The target is a PqqD family protein: MNITKPKRSQEMESTSLPDGMVILVNKKTSWAHTLSPLGALVWEFCDGENSVEEIVSNLKAIPEVGSRPTLEQEVSGLVKEFEDEGFFSEAGD

The starting minibinder is: DDDEEEEEDDVEDLRELIRIVRRLRERYRRSGGDEAAAIRISRNIRRFRLDSAEAERLLRLIRRRRRRLRRRGNALYALRHFRFIIRALRQ

Predicted structure:
């Protein structure tokens, strides 16, 4: 993982939906994305203040999420997917 | 009363957001799963190409909701957002 504390890019506009998903719109490219509820939750913690380990630790404290046996892999995978899609601010902030 | 009016406006904006997302998904289905209309990045992320009108409308709706959230204060909104996510994850 090349990003130590992932931070949502200012180019991404987002809001939650009633089914627990998030809609993201890139204001420069006009691509839209939908995130699953787990993706939406991880996205909230991508605030530049939490490492992937800290995100996992915070999610483990949530009963509905913390019992998932694959949580660490799911969070790491999501953060990498977000990075690959260009959702984060550049490193060196 | 002011809280009720903001809640009704927020509900209307959410309905419009849902309609737009439904339209994007329907475009994918009508195309027989054409990846130009939608791309599944993973089990958690799906990407859609927007035309200019769609992009403008989505951005306007999202920004309007953000402005409303700033006026309401974050604590009550955060609880409602969190409840949506948690309910979905229980399944």
């Amino acid at each position: 993982m090349n990003i130590t504390k992932p931070k949502r890019s200012q180019e991404m506009e987002s809001t939650s939906l009633p089914d627990g998903m998030v809609i993201l719109v890139n204001k420069k490219t006009s691509w839209a994305h939908t995130l699953s509820p787990l993706g939406a939750l991880v996205w909230e913690f991508c605030d530049g203040e939490n490492s992937v380990e800290e995100i996992v630790s915070n999610l483990k404290a949530i009963p509905e999420v913390g019992s998932r046996p694959t949580l660490e892999q799911e969070v790491s995978g999501l953060v990498k997917e977000f990075e690959d899609e260009g959702f984060f601010s550049e490193a060196g902030d | 009363d002011d809280d009720e009016e903001e809640e009704e406006d927020d509900v209307e904006d959410l309905r419009e957001l849902i309609r737009i997302v439904r339209r994007l998904r329907e475009r994918y289905r009508r195309s027989g799963g054409d990846e130009a209309a939608a791309i599944r990045i993973s089990r958690n992320i799906r990407r859609f190409r927007l035309d200019s009108a769609e992009a403008e409308r989505l951005l306007r709706l999202i920004r309007r909701r953000r402005r409303r959230l700033r006026r309401r204060g974050n604590a009550l909104y955060a609880l409602r957002h969190f409840r949506f996510i948690i309910r979905a994850l229980r399944q």

All structures and binding outcomes here come from prediction, and none has been measured.

What happens if the binder takes Val21Ala, Leu50Lys, Arg66Glu and Arg90Met? Val21 grazes the target, Leu50 rests on target Ser30 and Ala32, and the arginines pair with target Glu13 and Glu64, respectively. This candidate is predicted to destabilize the complex greatly. No reliable pose emerges, so lost charge pairing is only a possible cause.

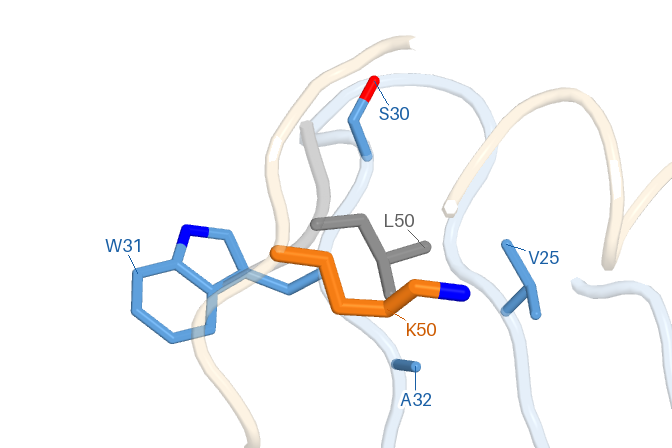
Leu50Lys is shown near target Ser30 and Ala32, with the old side chain gray, the new one orange and target residues blue. Dashes in these pictures mark polar contacts in a single prediction; the text goes by what most predictions agree on, which may be fewer bonds.

What about Ala38Gly, Phe48Tyr, Phe82Arg and Ile85Ala? Ala38 has no steady contact, Phe48 pairs backbones with target Ala32, Phe82 touches target Leu41 and Ile62, and Ile85 meets target Gly20, Pro37 and Leu41. Together they are predicted to stabilize the complex, and all carry forward. Tyr48 keeps the pairing, Ala85 still meets Pro37 and Leu41, and binder Ile86 gains target Ile62. Arg82 only brushes the surface, though nearby target Glu44 may suit its charge.

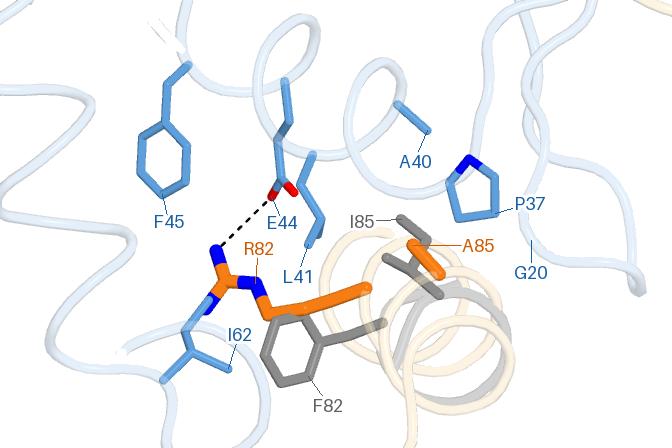
Ile85Ala and Phe82Arg appear with target Pro37, Leu41, Glu44 and Ile62.

How do Ile41Phe, Asn44Leu, Leu50Arg and Leu89Arg fare? On the target, Ile41 touches Glu85, Asn44 hydrogen-bonds to Ser36, Leu50 covers Ser30 through Ala32, and Leu89 meets Pro37 and Leu38. Severe destabilization is predicted, with no dependable pose. Removing a polar side chain's hydrogen bond and putting charges into packing sites could both contribute.

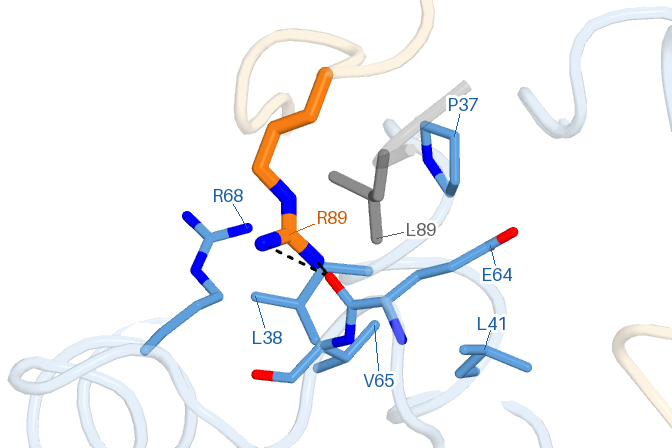
Leu89Arg appears with target Pro37, Leu38 and Leu41.

What do Glu6Asp, Leu17Ala and Arg60Phe do? Of the original residues, only binder Leu17 reaches the target, skimming its Thr15 and Leu17. The candidate is predicted to stabilize the complex and becomes the best design so far. The new residues make almost no contact, and binder Ile18 moves from target Pro18 to Asp19. These contacts do not explain the gain.

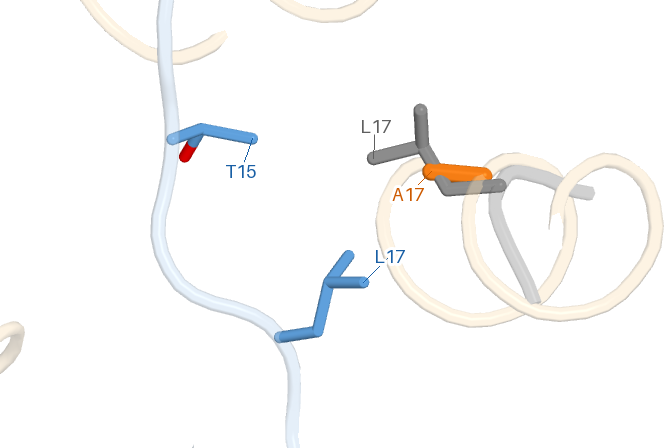
Binder Leu17Ala appears with target Thr15 and Leu17.

Where do Tyr48Trp, Leu59Val and Ile62Met lead? Tyr48 lies against target Thr34, while Leu59 and Ile62, on the binder's second helix, share target Glu13 and Val25. The set is predicted to destabilize the complex. Trp48 and Met62 add contacts, but the shorter Val59 loses target Glu13 and Lys27, which may outweigh them.

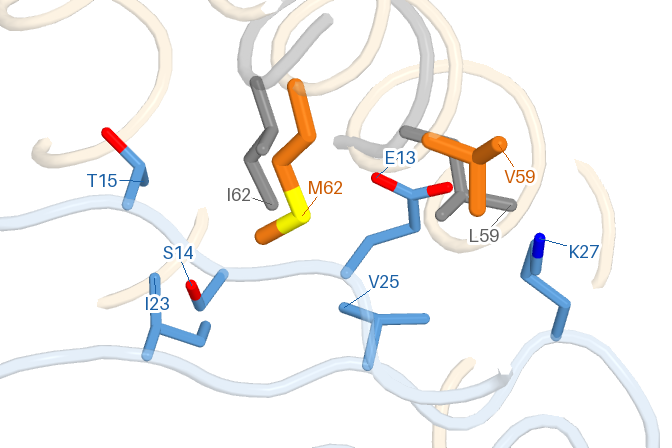
Ile62Met and Leu59Val appear with target Glu13, Ile23, Val25 and Lys27.

And if the substitutions are Arg49Ile, Leu59Asp and Ile62Lys? Arg49 leans on target Trp31, and the other two flank target Val25. The complex is predicted to be strongly destabilized, and the binder cannot be placed with confidence. Charged groups are probably costly to bury against a valine.

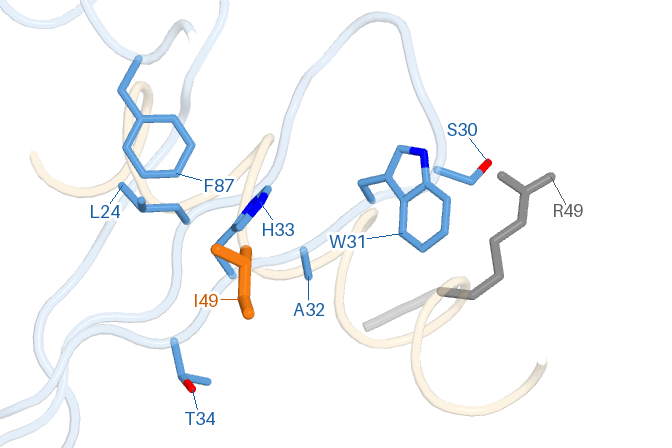
Arg49Ile is overlaid on the earlier design's pose, near target Trp31 and His33.

What follows from Ile45Thr, Arg46Thr, Arg47Thr and Arg80Leu? In the binder's second strand, Ile45 nestles among target His33, Leu35, Glu81 and Phe82, Arg46 pairs backbones with target Thr34, and Arg47 touches target Trp31 and His33. Arg80 grazes target Ser16. The prediction is a destabilized complex. Thr45 and Thr47 add hydrogen bonds, but Thr45 loses His33 and Phe82, suggesting that this site prefers hydrophobic bulk.

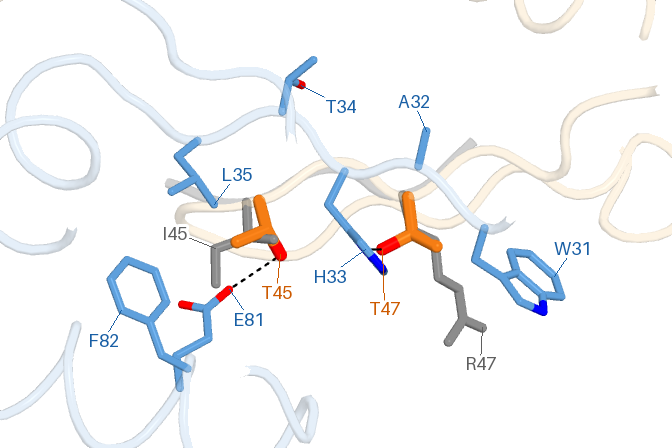
Ile45Thr and Arg47Thr appear with target His33, Leu35, Glu81 and Phe82.

How does the complex respond to Ala17Ile, Leu50Phe, Leu59Gln and Ile62Leu? Ala17 skims target Leu17, Leu50 sits on target Ser30 and Ala32, and Leu59 and Ile62 both reach target Glu13 and Val25. This candidate is predicted to destabilize it. Phe50 touches more and Leu62 preserves its position's contacts, while Gln59 trades Glu13 for a hydrogen bond to target Asn26's backbone. Losing leucine's fit at 59 may again matter.

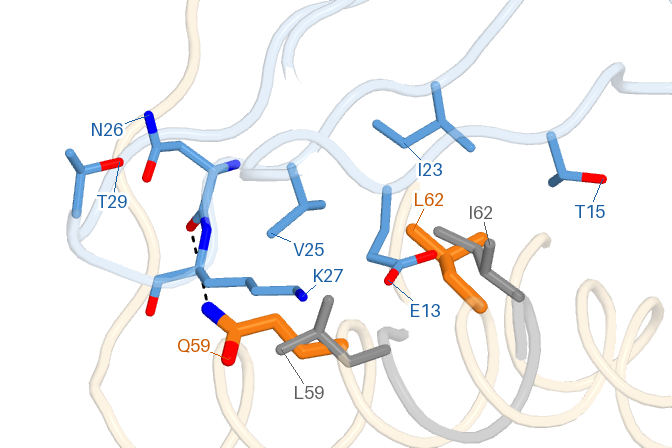
Ile62Leu and Leu59Gln appear with target Glu13, Val25 and Asn26.

What would you expect of Arg43Gln, His81Phe and Leu89Arg? Arg43 brushes target Ser36, His81 hydrogen-bonds to target Ser16, and Leu89 rests on target Pro37. They are predicted to destabilize the complex sharply. The pose shifts, Phe81 meets target Phe45, and Gln43 and Arg89 have no steady partner. Binder Phe84 also loses target Ser16 and Leu17, so the third helix may be poorly seated.

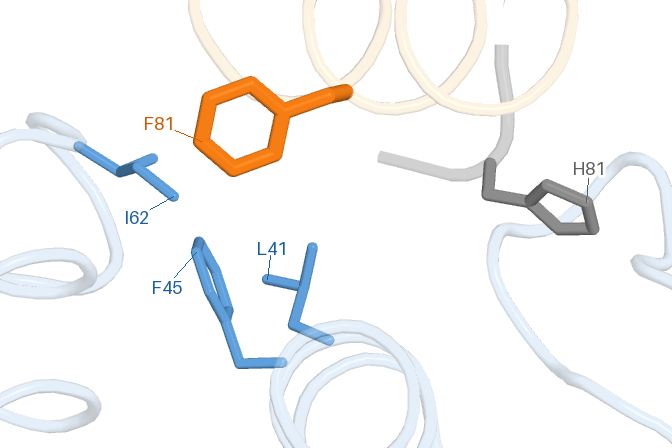
His81Phe appears with target Leu41, Phe45 and Ile62, with the old binder overlaid on the new pose.

Do Ala17Gln, Leu50Ile and Arg90Trp help or hurt? Ala17 hardly reaches the target, Leu50 pairs backbones with target Ser30, and Arg90 forms a salt bridge with target Glu64. The trio is predicted to destabilize the complex. Gln17 stays peripheral and Ile50 keeps the pairing. Trp90 still touches Glu64 but cannot match its charge, a plausible cost.

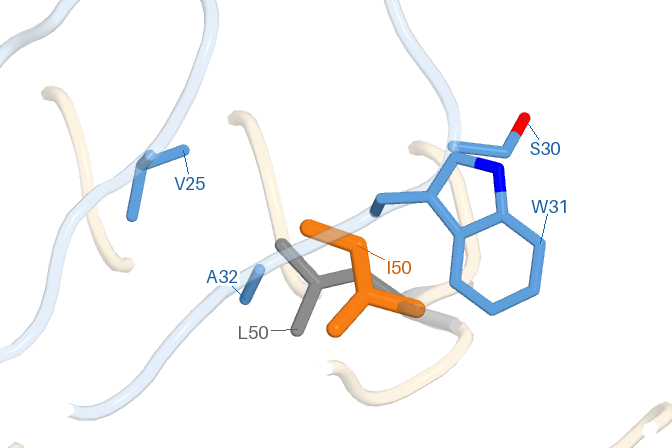
Leu50Ile appears with target Ser30, Trp31 and Ala32.

What comes of Arg46Asn, Leu59Phe, Ile62Val and His81Phe? The original residues hold target Thr34 through the backbone at 46, target Val25 at 59 and 62, and target Thr15 and Ser16 at 81. Destabilization is predicted. Asn46 keeps its backbone bond and Phe59 adds target Asn26, but Val62 loses Val25, Phe81 loses a hydrogen bond, and binder Arg63 loses its salt bridge to target Glu13. The second helix may fit less well.

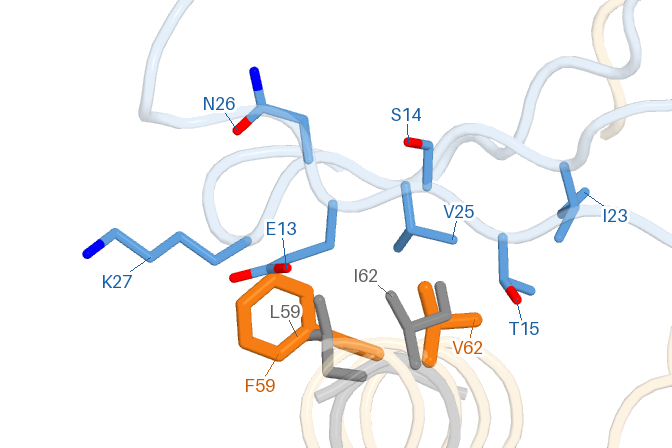
Ile62Val and Leu59Phe appear with target Glu13, Val25 and Asn26.

How about Leu14His, Leu58Met, Arg63Tyr and Ile86Lys? On the target, Leu14 touches Pro18, Leu58 touches Val25, Arg63 pairs with Glu13, and Ile86 meets Ile62 and Glu64. This combination is predicted to destabilize the complex greatly. Met58 keeps Val25, but His14 exchanges Pro18 for hydrogen bonds to target Ser16, Tyr63 forfeits the salt bridge, and Lys86 loses Glu64. The new bonds apparently cannot repay these losses.

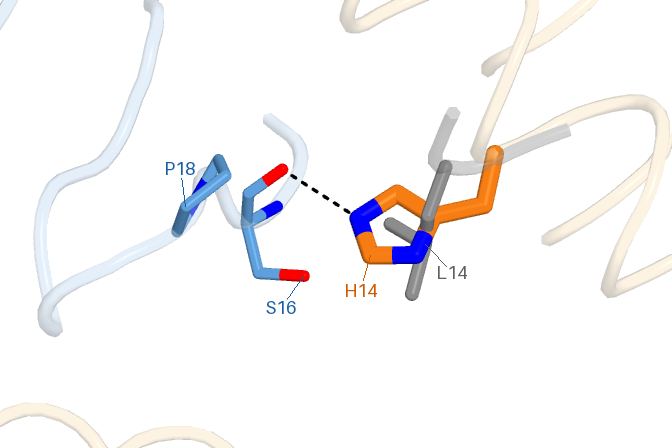
Leu14His appears with target Ser16 and Pro18.

Which way do Arg43Pro, Phe84Trp and Ala88Leu tip things? Arg43 skims target Ser36, Phe84 spans target Ser16 through Pro18, and Ala88 sits against target Pro37. A heavily destabilized complex is predicted. Pro43 still skims Ser36, but neither Trp84 nor Leu88 holds a steady contact, perhaps because the larger side chains do not fit.

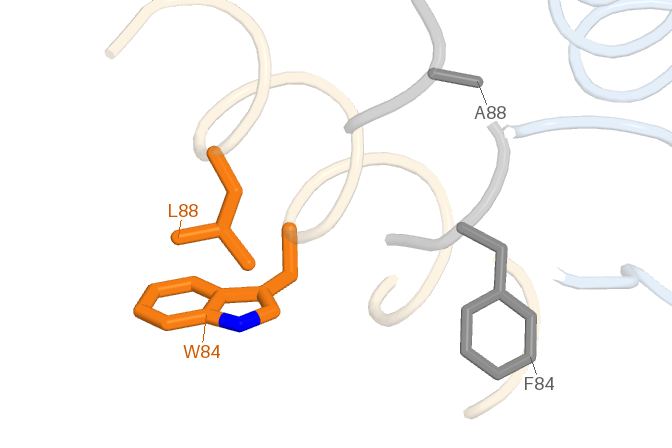
Phe84Trp and Ala88Leu are shown with the old binder overlaid on the new pose and no target residue near enough to draw.

What is the effect of Tyr48Glu, Leu59Ile and Arg82Ile? Tyr48 covers target Thr34, Leu59 reaches target Glu13, Val25 and Lys27, and Arg82, in the best design so far, forms a salt bridge with target Glu44. The candidate is predicted to destabilize the complex severely. Glu48 loses Thr34, Ile59 loses Glu13, and Ile82 loses the bridge, so the cost may be shared.

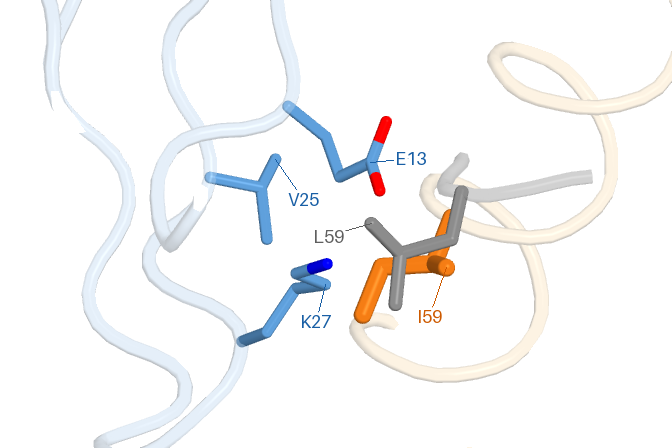
Leu59Ile appears with target Glu13, Val25 and Lys27.

What if the binder carries Arg46Lys, Arg63Asn, Arg82Val and Arg90Val? Arg46 pairs backbones with target Thr34, and the other arginines bridge to target Glu13, Glu44 and Glu64, respectively. Strong destabilization is predicted. Lys46 retains the backbone bond, but all three salt bridges vanish, which is the likeliest explanation.

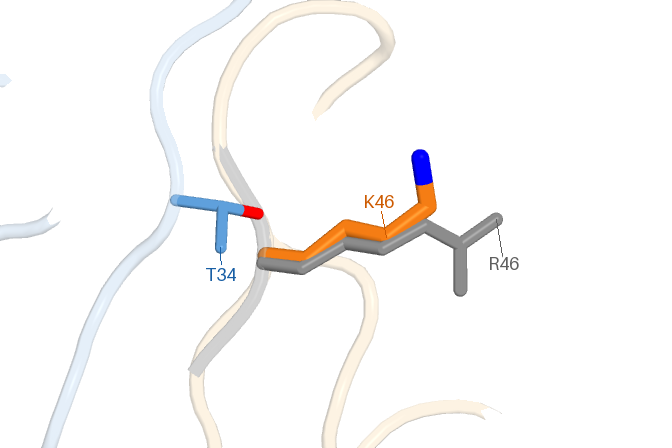
Arg46Lys appears with target Thr34.

And what of Arg46Thr, Arg66Tyr and His81Met? Arg46 bonds to target Thr34's backbone, Arg66 pairs with target Glu13, and His81 contacts target Thr15 and Ser16. These substitutions are predicted to stabilize the complex and are kept. Thr46 preserves the backbone bond, Tyr66 has no steady contact, and Met81 lies against target Glu44. Binder Val21 and Ile86 gain target Leu17 and Leu41, respectively, so closer nonpolar packing may outweigh the lost polar contacts.

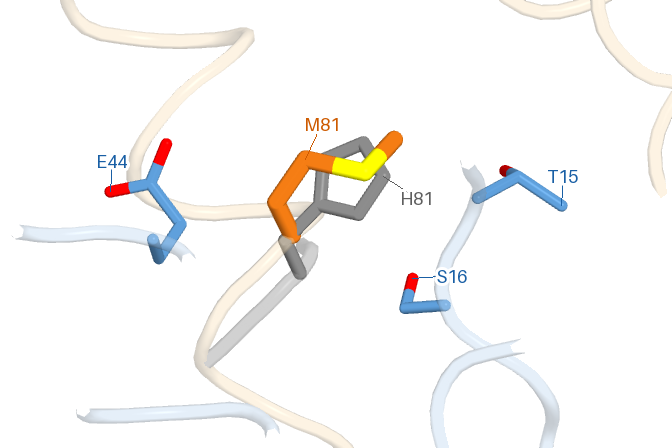
His81Met appears with target Thr15, Ser16 and Glu44.

That candidate is the best overall, predicted to form a far more stable complex than the starting design: DDDEEDEEDDVEDLREAIRIVRRLRERYRRSGGDEAAGIRISRNITRYRLDSAEAERLLFLIRRRYRRLRRRGNALYALRMRRFAIRALRQ

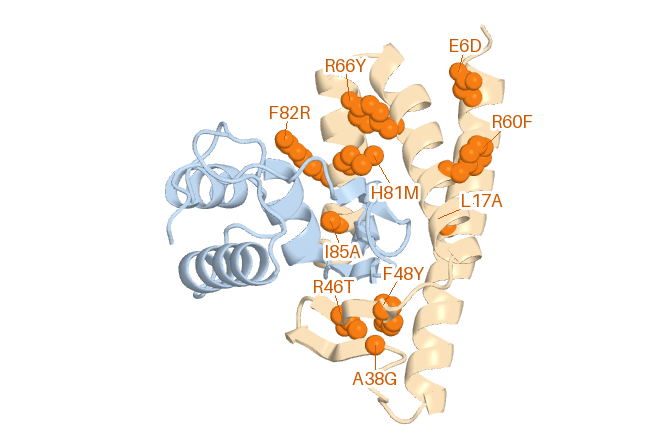
The final complex shows the target in pale blue and the binder in pale orange, with side chains that differ from the start as orange spheres.

So what does this target want from a binder? Substitutions always came in groups, so each position's role is an inference. The predictions favor a binder strand and flanking loops whose backbone at 44, 46, 48 and 50 pairs with target Ser36, Thr34, Ala32 and Ser30. Along this stretch they favor asparagine at 44, hydrophobic isoleucine at 45, an aromatic ring such as tyrosine at 48 and leucine at 50.

On the binder's helices, they favor Leu59 and Ile62 against target Val25, Leu14 and Phe84 against target Pro18, and small residues at 85 and 88 with Leu89 around target Pro37. Arginines at 63, 82 and 90 complement the target's glutamates, whereas binder Arg66 and His81 appear replaceable. The predictions argue against removing those three salt bridges, putting charges at 50, 59, 62 or 89, and enlarging 84 and 88 together.